# Fitting a helical minibinder to TsaE

This site on TsaE, a tRNA threonylcarbamoyladenosine biosynthesis protein from Bdellovibrionales, posed a problem of mixed chemistry. Hydrophobic side chains lay among acidic and neutral polar ones, and covering such a surface risks taking water from polar groups without giving them new partners.

Target sequence: MSPESVALKDLPQWVAAHGDLFSEPNLILLSGEMGAGKTTLVSAVVQWLGGSKEGVSSPTFALHHQYKTPKIVVDHMDLYRLENDQDLESSGFFEVLADSDHLCFLEWSNRIEESFYQSQRSKVYVIDLKKGAKEDVREIRVRPLFQMKT

Starting binder, 73 residues: DSEEDEDEREHRELIEFFRDLMENAEEMTEEEVYRLMDEFEDENKDMSPSQRQLFRRMKRVFEAVFARRRRRQ

All structures and outcomes described here were computed, and none was measured experimentally.

At the start, binder helix 3 crossed target Phe94 and Phe116, while helix 1 lay along the target stretch from Ser115 to Ser122. Each candidate was made by editing the best design so far, and all edits refer to the binder.

## 1. R19N and R60Q

In simulations of the complex, the R19N and R60Q candidate was predicted to bind far less favorably than the starting design. It could not be placed reliably on the target. Binder Arg19 had hydrogen-bonded to the backbone of target Gln118, and binder Arg60 had formed salt bridges with target Glu89 and Glu95. Shorter, neutral amides probably could not substitute, though either edit might have been responsible.

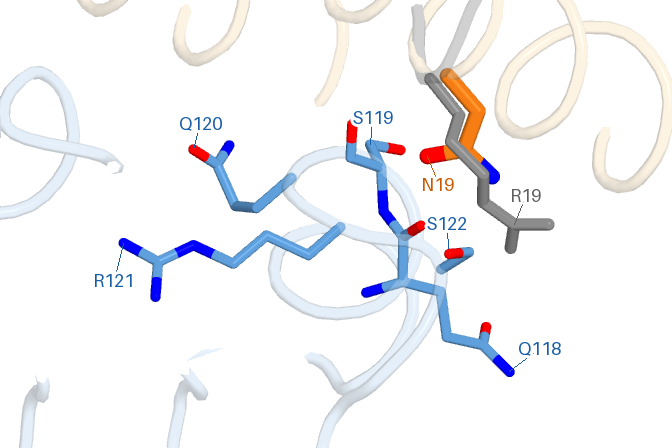
R19N, laid onto the earlier pose near target Gln118 to Ser122, with the old side chain gray, the new one orange and target residues blue. These views use one predicted model apiece and draw its polar contacts as dashes; some don't hold up in repeat predictions, and the text doesn't count them.

## 2. E23R, R60S and A64S

E23R, R60S and A64S gave a large predicted impairment. Again no dependable pose emerged. Binder Glu23 had only grazed target Ser122, and binder Ala64 had rested against target Glu95. Removal of the charge at binder position 60, shared with the previous candidate, was a plausible cause.

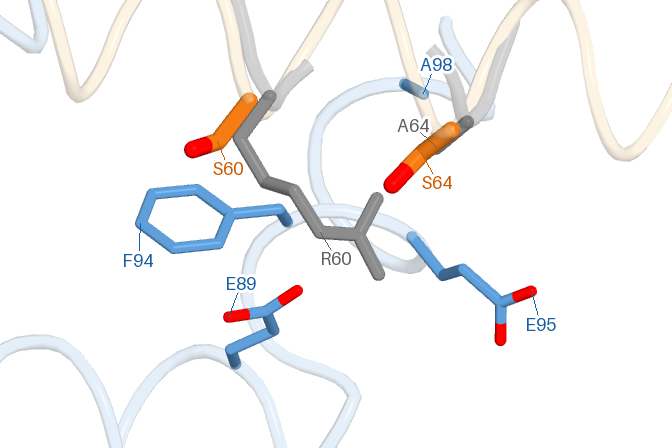
R60S and A64S with target Glu89, Phe94, Glu95 and Ala98.

## 3. E23D and L54N

Introducing E23D and L54N was predicted to raise binding, and both were carried forward. On binder helix 3, Leu54 had lain against target Ser115 and Phe116. Asn54 kept the Phe116 contact and hydrogen-bonded to target Glu113 and Ser115, while binder Ser50 also gained a hydrogen bond to Glu113. Binder Asp23 made no lasting contact, so the likelier explanation was an amide satisfying polar groups that leucine could not.

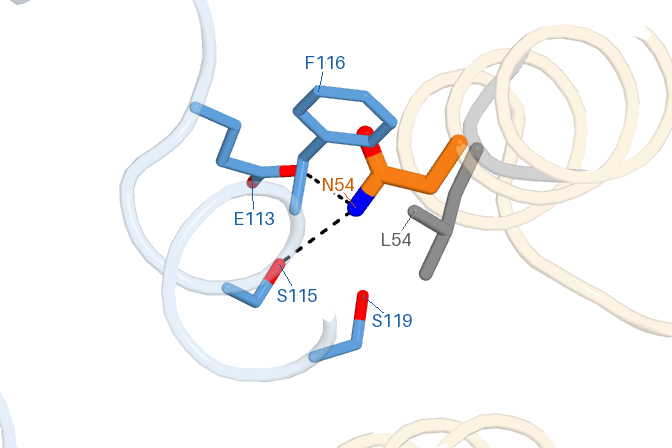
L54N with target Glu113, Ser115, Phe116 and Ser119.

## 4. H11Q and R19E

The H11Q and R19E candidate was predicted to bind less favorably than the best design so far. On binder helix 1, Gln11 touched target Ser115 as histidine had. Binder Glu19 stayed against target Ser119 but lost arginine's contact with target Arg121. Shorter reach, or added negative charge near a largely acidic site, may have mattered.

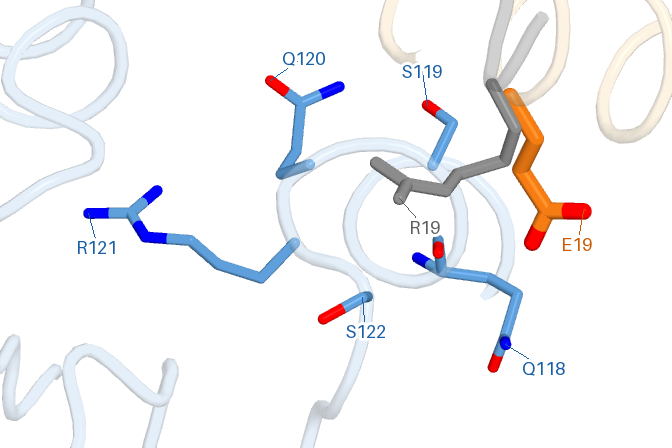
R19E with target Gln118 to Ser122.

## 5. E8D and Q53Y

For E8D with Q53Y, the prediction was a severe impairment. Binder position 8 had no persistent target contact with either side chain, and position 53 only brushed target Asp85 before and after. The contacts did not explain this result.

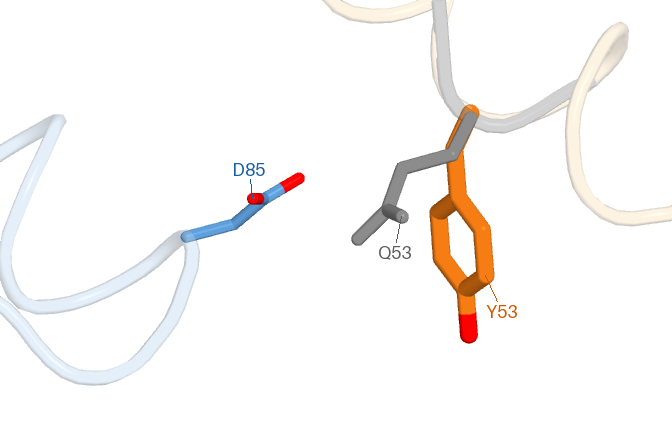
Q53Y with target Asp85.

## 6. H11R, R57Y and R72K

Introducing H11R, R57Y and R72K raised computed binding, and all three were kept. On binder helix 3, Tyr57 replaced arginine's salt bridge to target Asp85 with a hydrogen bond, preserved packing against target Asp85, Phe94, Ile112 and Phe116, and added Leu88. Neighboring binder Arg56 took up the salt bridge, and binder Phe18 gained contact with target Gln120.

Tyrosine plausibly suited this spot by offering a ring to the hydrophobic cluster and a hydroxyl to the acid beside it. Binder Arg11 still touched target Ser115 and binder Lys72 stayed off the interface, but no edit was tested alone.

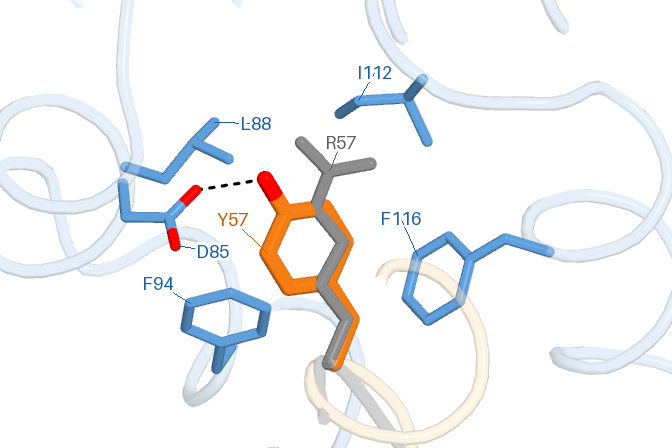
R57Y with target Asp85, Leu88, Phe94, Ile112 and Phe116.

## 7. I15M and A64K

In simulation, the I15M and A64K candidate was predicted to bind less favorably than the best design so far. Binder Lys64 formed salt bridges with target Glu89 and Glu95, but binder Arg60 lost its own to Glu95, suggesting competition. On helix 1, Met15 lacked isoleucine's contacts with target Ser119 and Phe146, and binder Phe18 left target Ser119 and Gln120. The new charge pairs apparently did not repay the lost packing.

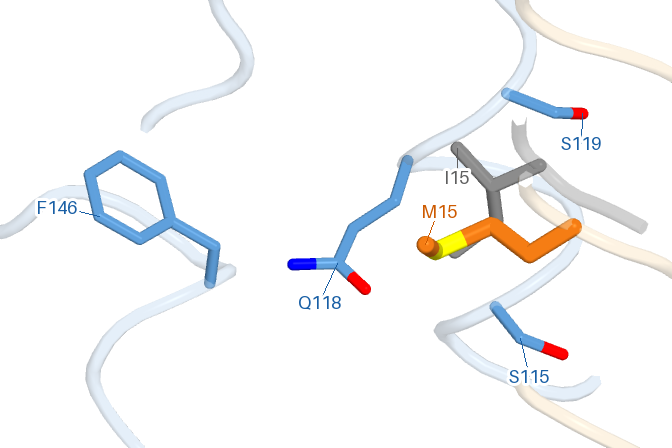
I15M with target Ser115, Gln118, Ser119 and Phe146.

## 8. F18Y, Y57W and R60F

F18Y, Y57W and R60F amounted to a predicted impairment. Binder Tyr18 added a hydrogen bond to target Gln120. Binder Trp57 retained the hydrophobic contacts and a hydrogen bond to target Asp85, but no longer packed against that residue. Binder Phe60 touched target Asp85, Glu89 and Phe94 without arginine's salt bridges, and binder Arg68 lost its bridge to target Asp101. The missing charge pairs may have outweighed any gain.

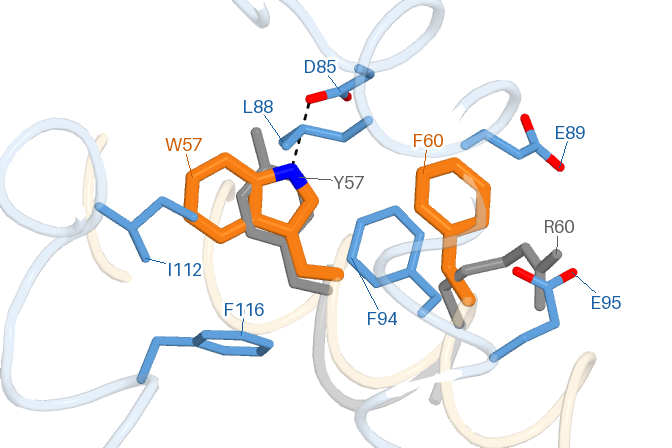
Y57W and R60F with target Asp85, Leu88, Glu89, Phe94, Glu95, Ile112 and Phe116.

## 9. I15L, Q51I and A64E

Introducing I15L, Q51I and A64E was predicted to lower binding sharply. The pose was too uncertain to assign contacts. Isoleucine's side chain could not reproduce the hydrogen bond from binder Gln51 to target Glu113, and binder Glu64 would have put an acid against target Glu95. Leucine's different branching might also have disturbed the packing of helix 1.

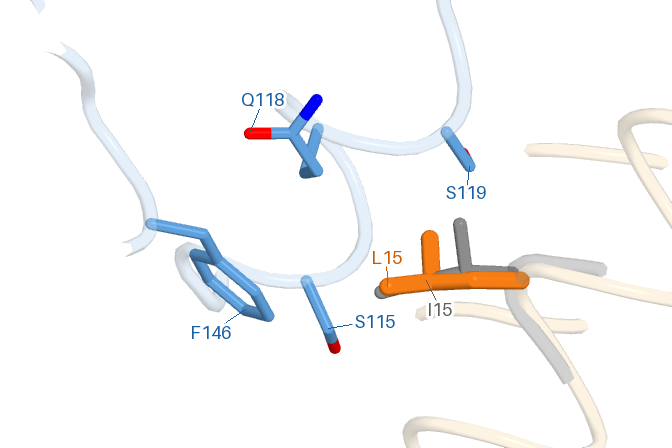
I15L, laid onto the earlier pose, with target Ser115, Gln118, Ser119 and Phe146.

## 10. M58Y and R68V

In the modelled complex, the M58Y and R68V candidate bound much less favorably than the best design so far. Binder Tyr58 met target Phe116 as methionine had. Binder Val68 lost arginine's salt bridges to target Asp99 and Asp101 and its hydrogen bond to the backbone of target Ala98. Releasing this acidic loop was a likely cost, although binder Ile15 and Val61 also lost some packing.

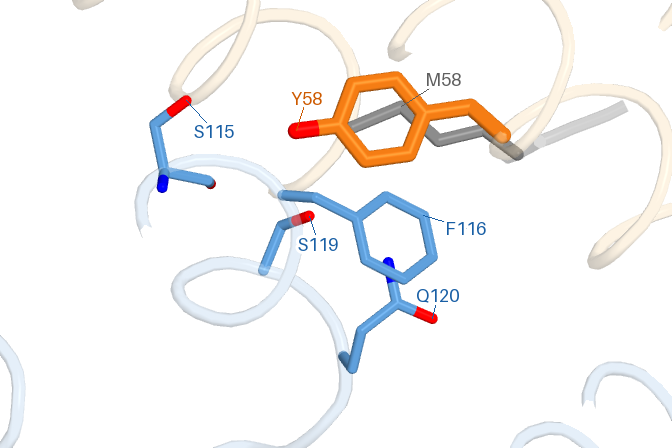
M58Y with target Ser115, Phe116, Ser119 and Gln120.

## 11. L14V and Y57I

L14V with Y57I produced a large computed impairment. Binder position 14 remained out of steady contact. Binder Ile57 still met target Phe94, Ile112 and Phe116, but no longer Asp85 or Leu88, and helix 1 lost some packing. A short, branched hydrocarbon seemed to supply only part of what tyrosine had offered.

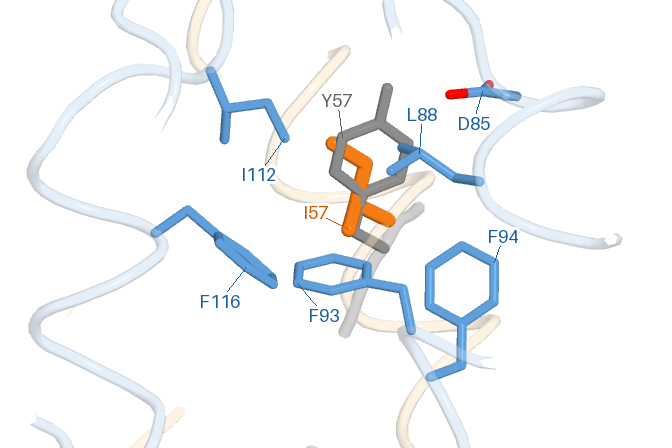
Y57I with target Asp85, Leu88, Phe93, Phe94, Ile112 and Phe116.

## 12. F18A and Y57L

Introducing F18A and Y57L lowered predicted binding. Like isoleucine, binder Leu57 missed target Asp85 and Leu88, again suggesting that reach and a polar tip mattered there. Binder Ala18 also gave up the ring's packing against target Ser119 and Gln120, barely reaching the former, so the loss could not be assigned to one edit.

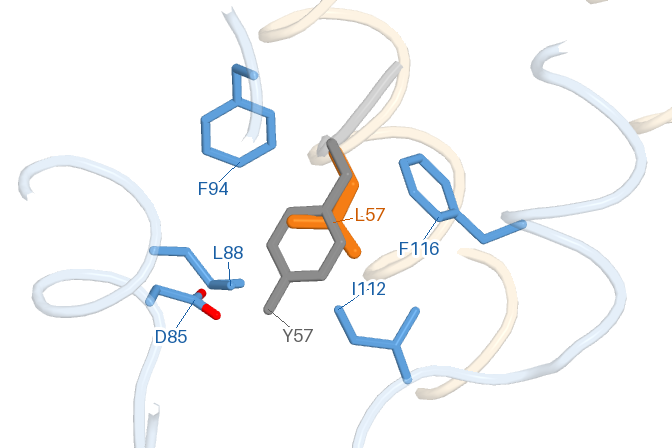
Y57L with target Asp85, Leu88, Phe94, Ile112 and Phe116.

## 13. F18Y and R60K

In simulations, the F18Y and R60K candidate was predicted to bind more favorably than the best design so far, which it replaced. Binder Tyr18 kept its packing against target Ser119 and Gln120 and hydrogen-bonded to the latter. Binder Lys60 retained the salt bridge to target Glu89 and contact with target Phe94, but not the bridge to Glu95. Binder Val61 gained contact with target Ala98, while binder Glu63 came near the like charge of target Glu89.

The new hydroxyl may have supplied the gain. It had made the same bond in candidate 8, where accompanying edits could have masked a benefit.

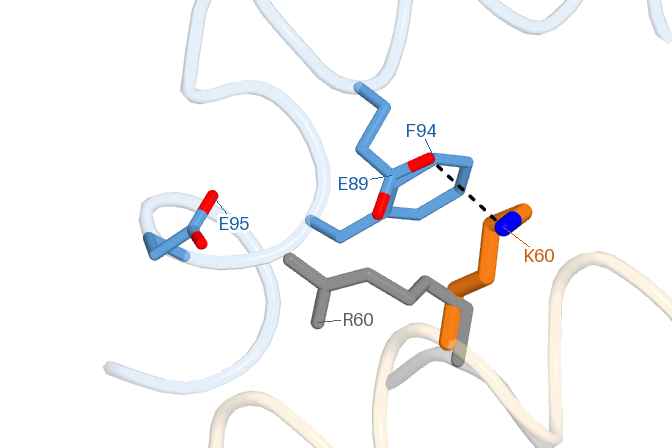
R60K with target Glu89, Phe94 and Glu95.

## 14. Y18F and R68E

For Y18F with R68E, a major impairment was predicted. No credible pose was found. Binder Phe18 lacked the hydroxyl that had bonded to target Gln120, but phenylalanine had been tolerated earlier. The stronger suspect was binder Glu68, which would have turned attraction to target Asp99 into repulsion.

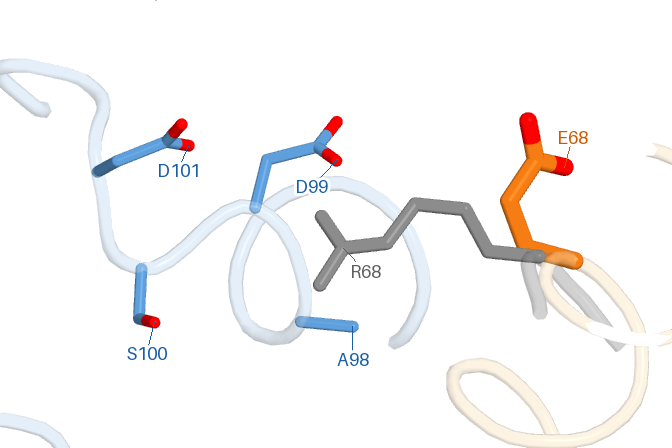
R68E, laid onto the earlier pose, with target Ala98, Asp99, Ser100 and Asp101.

## 15. E26N and K60R

Introducing E26N and K60R left predicted binding about the same, and neither was kept. Binder position 26 lay in a loop without stable target contact. Binder Arg60 recovered the salt bridge to target Glu95, while binder Tyr57 lost contact with target Ile112. Lysine and arginine appeared roughly interchangeable here, which pointed toward Tyr18 as the helpful change in candidate 13.

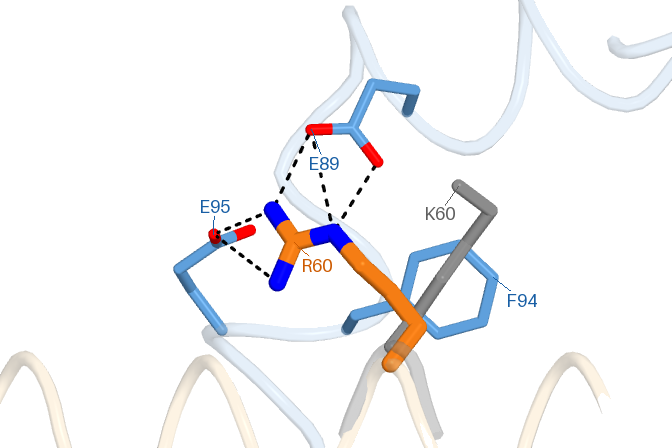
K60R with target Glu89, Phe94 and Glu95.

## 16. R19Q, N54M and V61L

The R19Q, N54M and V61L candidate was computed to bind far less favorably than the best design so far. Binder Gln19 hydrogen-bonded to the backbone of target Gln118, but binder Met54 lost the hydrogen bond to target Ser115. Binder Leu61 kept target Leu97 and Ala98 while losing Phe94, and binder Tyr18 separated from target Gln120. The larger leucine may have shifted how the helices sat.

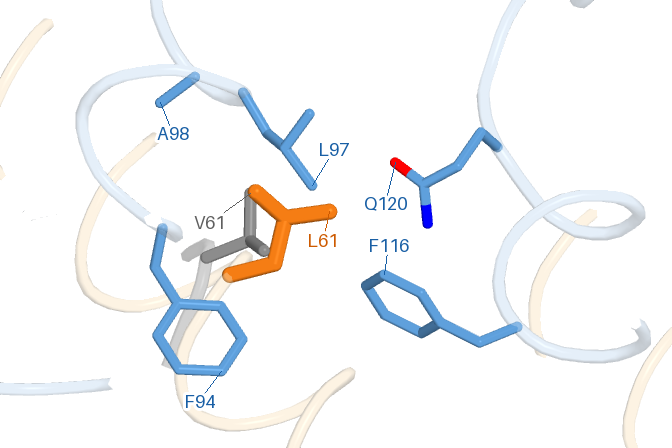
V61L with target Phe94, Leu97, Ala98, Phe116 and Gln120.

## 17. K60L and V61A

K60L with V61A brought a steep predicted impairment. Binder Leu60 touched target Glu89 and Phe94 but could form no salt bridge. Binder Ala61 only skimmed target Phe94 and Gln120, where valine had nestled against target Phe94, Leu97 and Ala98. Lost charge and an underfilled hydrophobic patch could both have contributed.

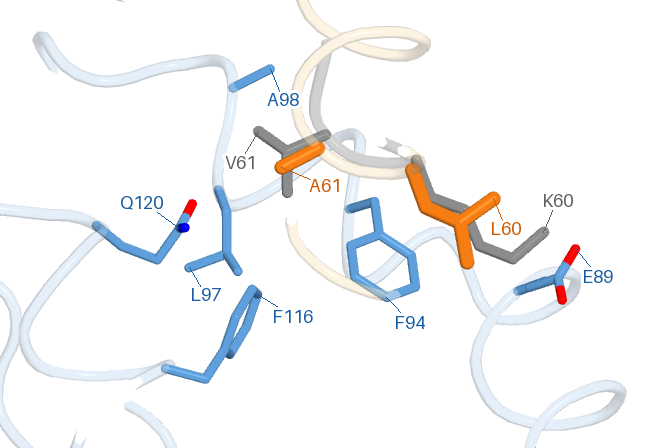
V61A and K60L with target Glu89, Phe94, Leu97, Ala98, Phe116 and Gln120.

## 18. R19L, R56H and M58R

Introducing R19L, R56H and M58R was computed to lower binding greatly. Binder Leu19 rested on target Ser119, and binder His56 lost the salt bridge to target Asp85. Binder Arg58 stayed against target Phe116 and added hydrogen bonds to target Ser119 and the Ser115 backbone. Those bonds perhaps failed to offset the lost bridge and the cost of partly burying a charge.

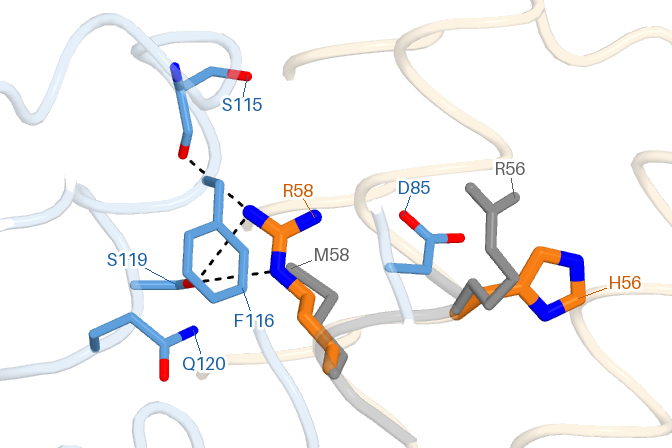
M58R and R56H with target Asp85, Ser115, Phe116, Ser119 and Gln120.

## 19. N54L and R68W

In simulations, the N54L and R68W candidate was predicted to bind much less favorably than the best design so far. Binder Leu54 lay against target Ser115 and Phe116 without asparagine's hydrogen bond, and binder Trp68 scarcely reached target Asp99, arginine's salt-bridge partner. Binder Met58 also left target Phe116. Hydrophobic bulk seemed a poor substitute for polar pairing at these positions.

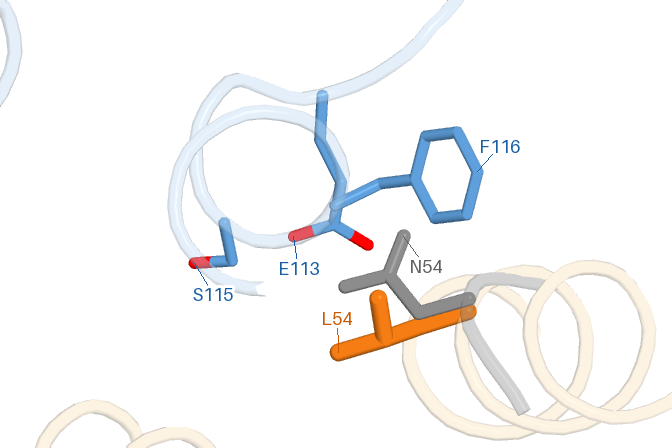
N54L with target Glu113, Ser115 and Phe116.

## The resulting design

Candidate 13 was the best overall and was predicted to bind far better than the start. It carried H11R, F18Y, E23D, L54N, R57Y, R60K and R72K.

Final sequence: DSEEDEDERERRELIEFYRDLMDNAEEMTEEEVYRLMDEFEDENKDMSPSQRQNFRYMKKVFEAVFARRRRKQ

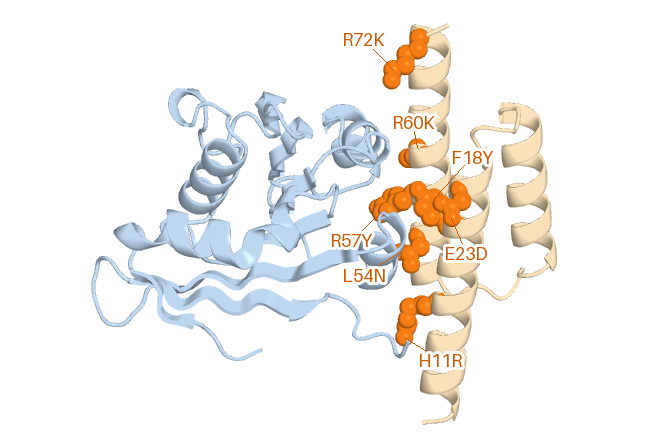
The whole final complex, with the target pale blue, the binder pale orange and side chains that differ from the start as orange spheres.

## What the predictions favored

Binder helix 3 carried most of the confidently modelled interface. At its center, the predictions favored Tyr57, spanning the target's hydrophobic cluster and Asp85, with Met58 against target Phe116 and a compact Val61 against target Phe94, Leu97 and Ala98. Around these they favored positive charges: binder Arg56 for target Asp85, lysine or arginine at position 60 for target Glu89, and binder Arg68 for target Asp99.

The target's polar stretch was best matched by hydrogen-bonding side chains, with binder Asn54 at target Ser115 and binder Tyr18 at target Gln120. Binder Ile15 supplied packing alongside.

Because edits came in groups, these preferences remained inferences. The predictions argued against removing the positive charges at binder positions 56, 60 and 68, making 54 hydrophobic, making 57 aliphatic or resizing 61. Added salt bridges or hydrogen bonds did not ensure better predicted binding when existing packing or charge pairs were lost along the way.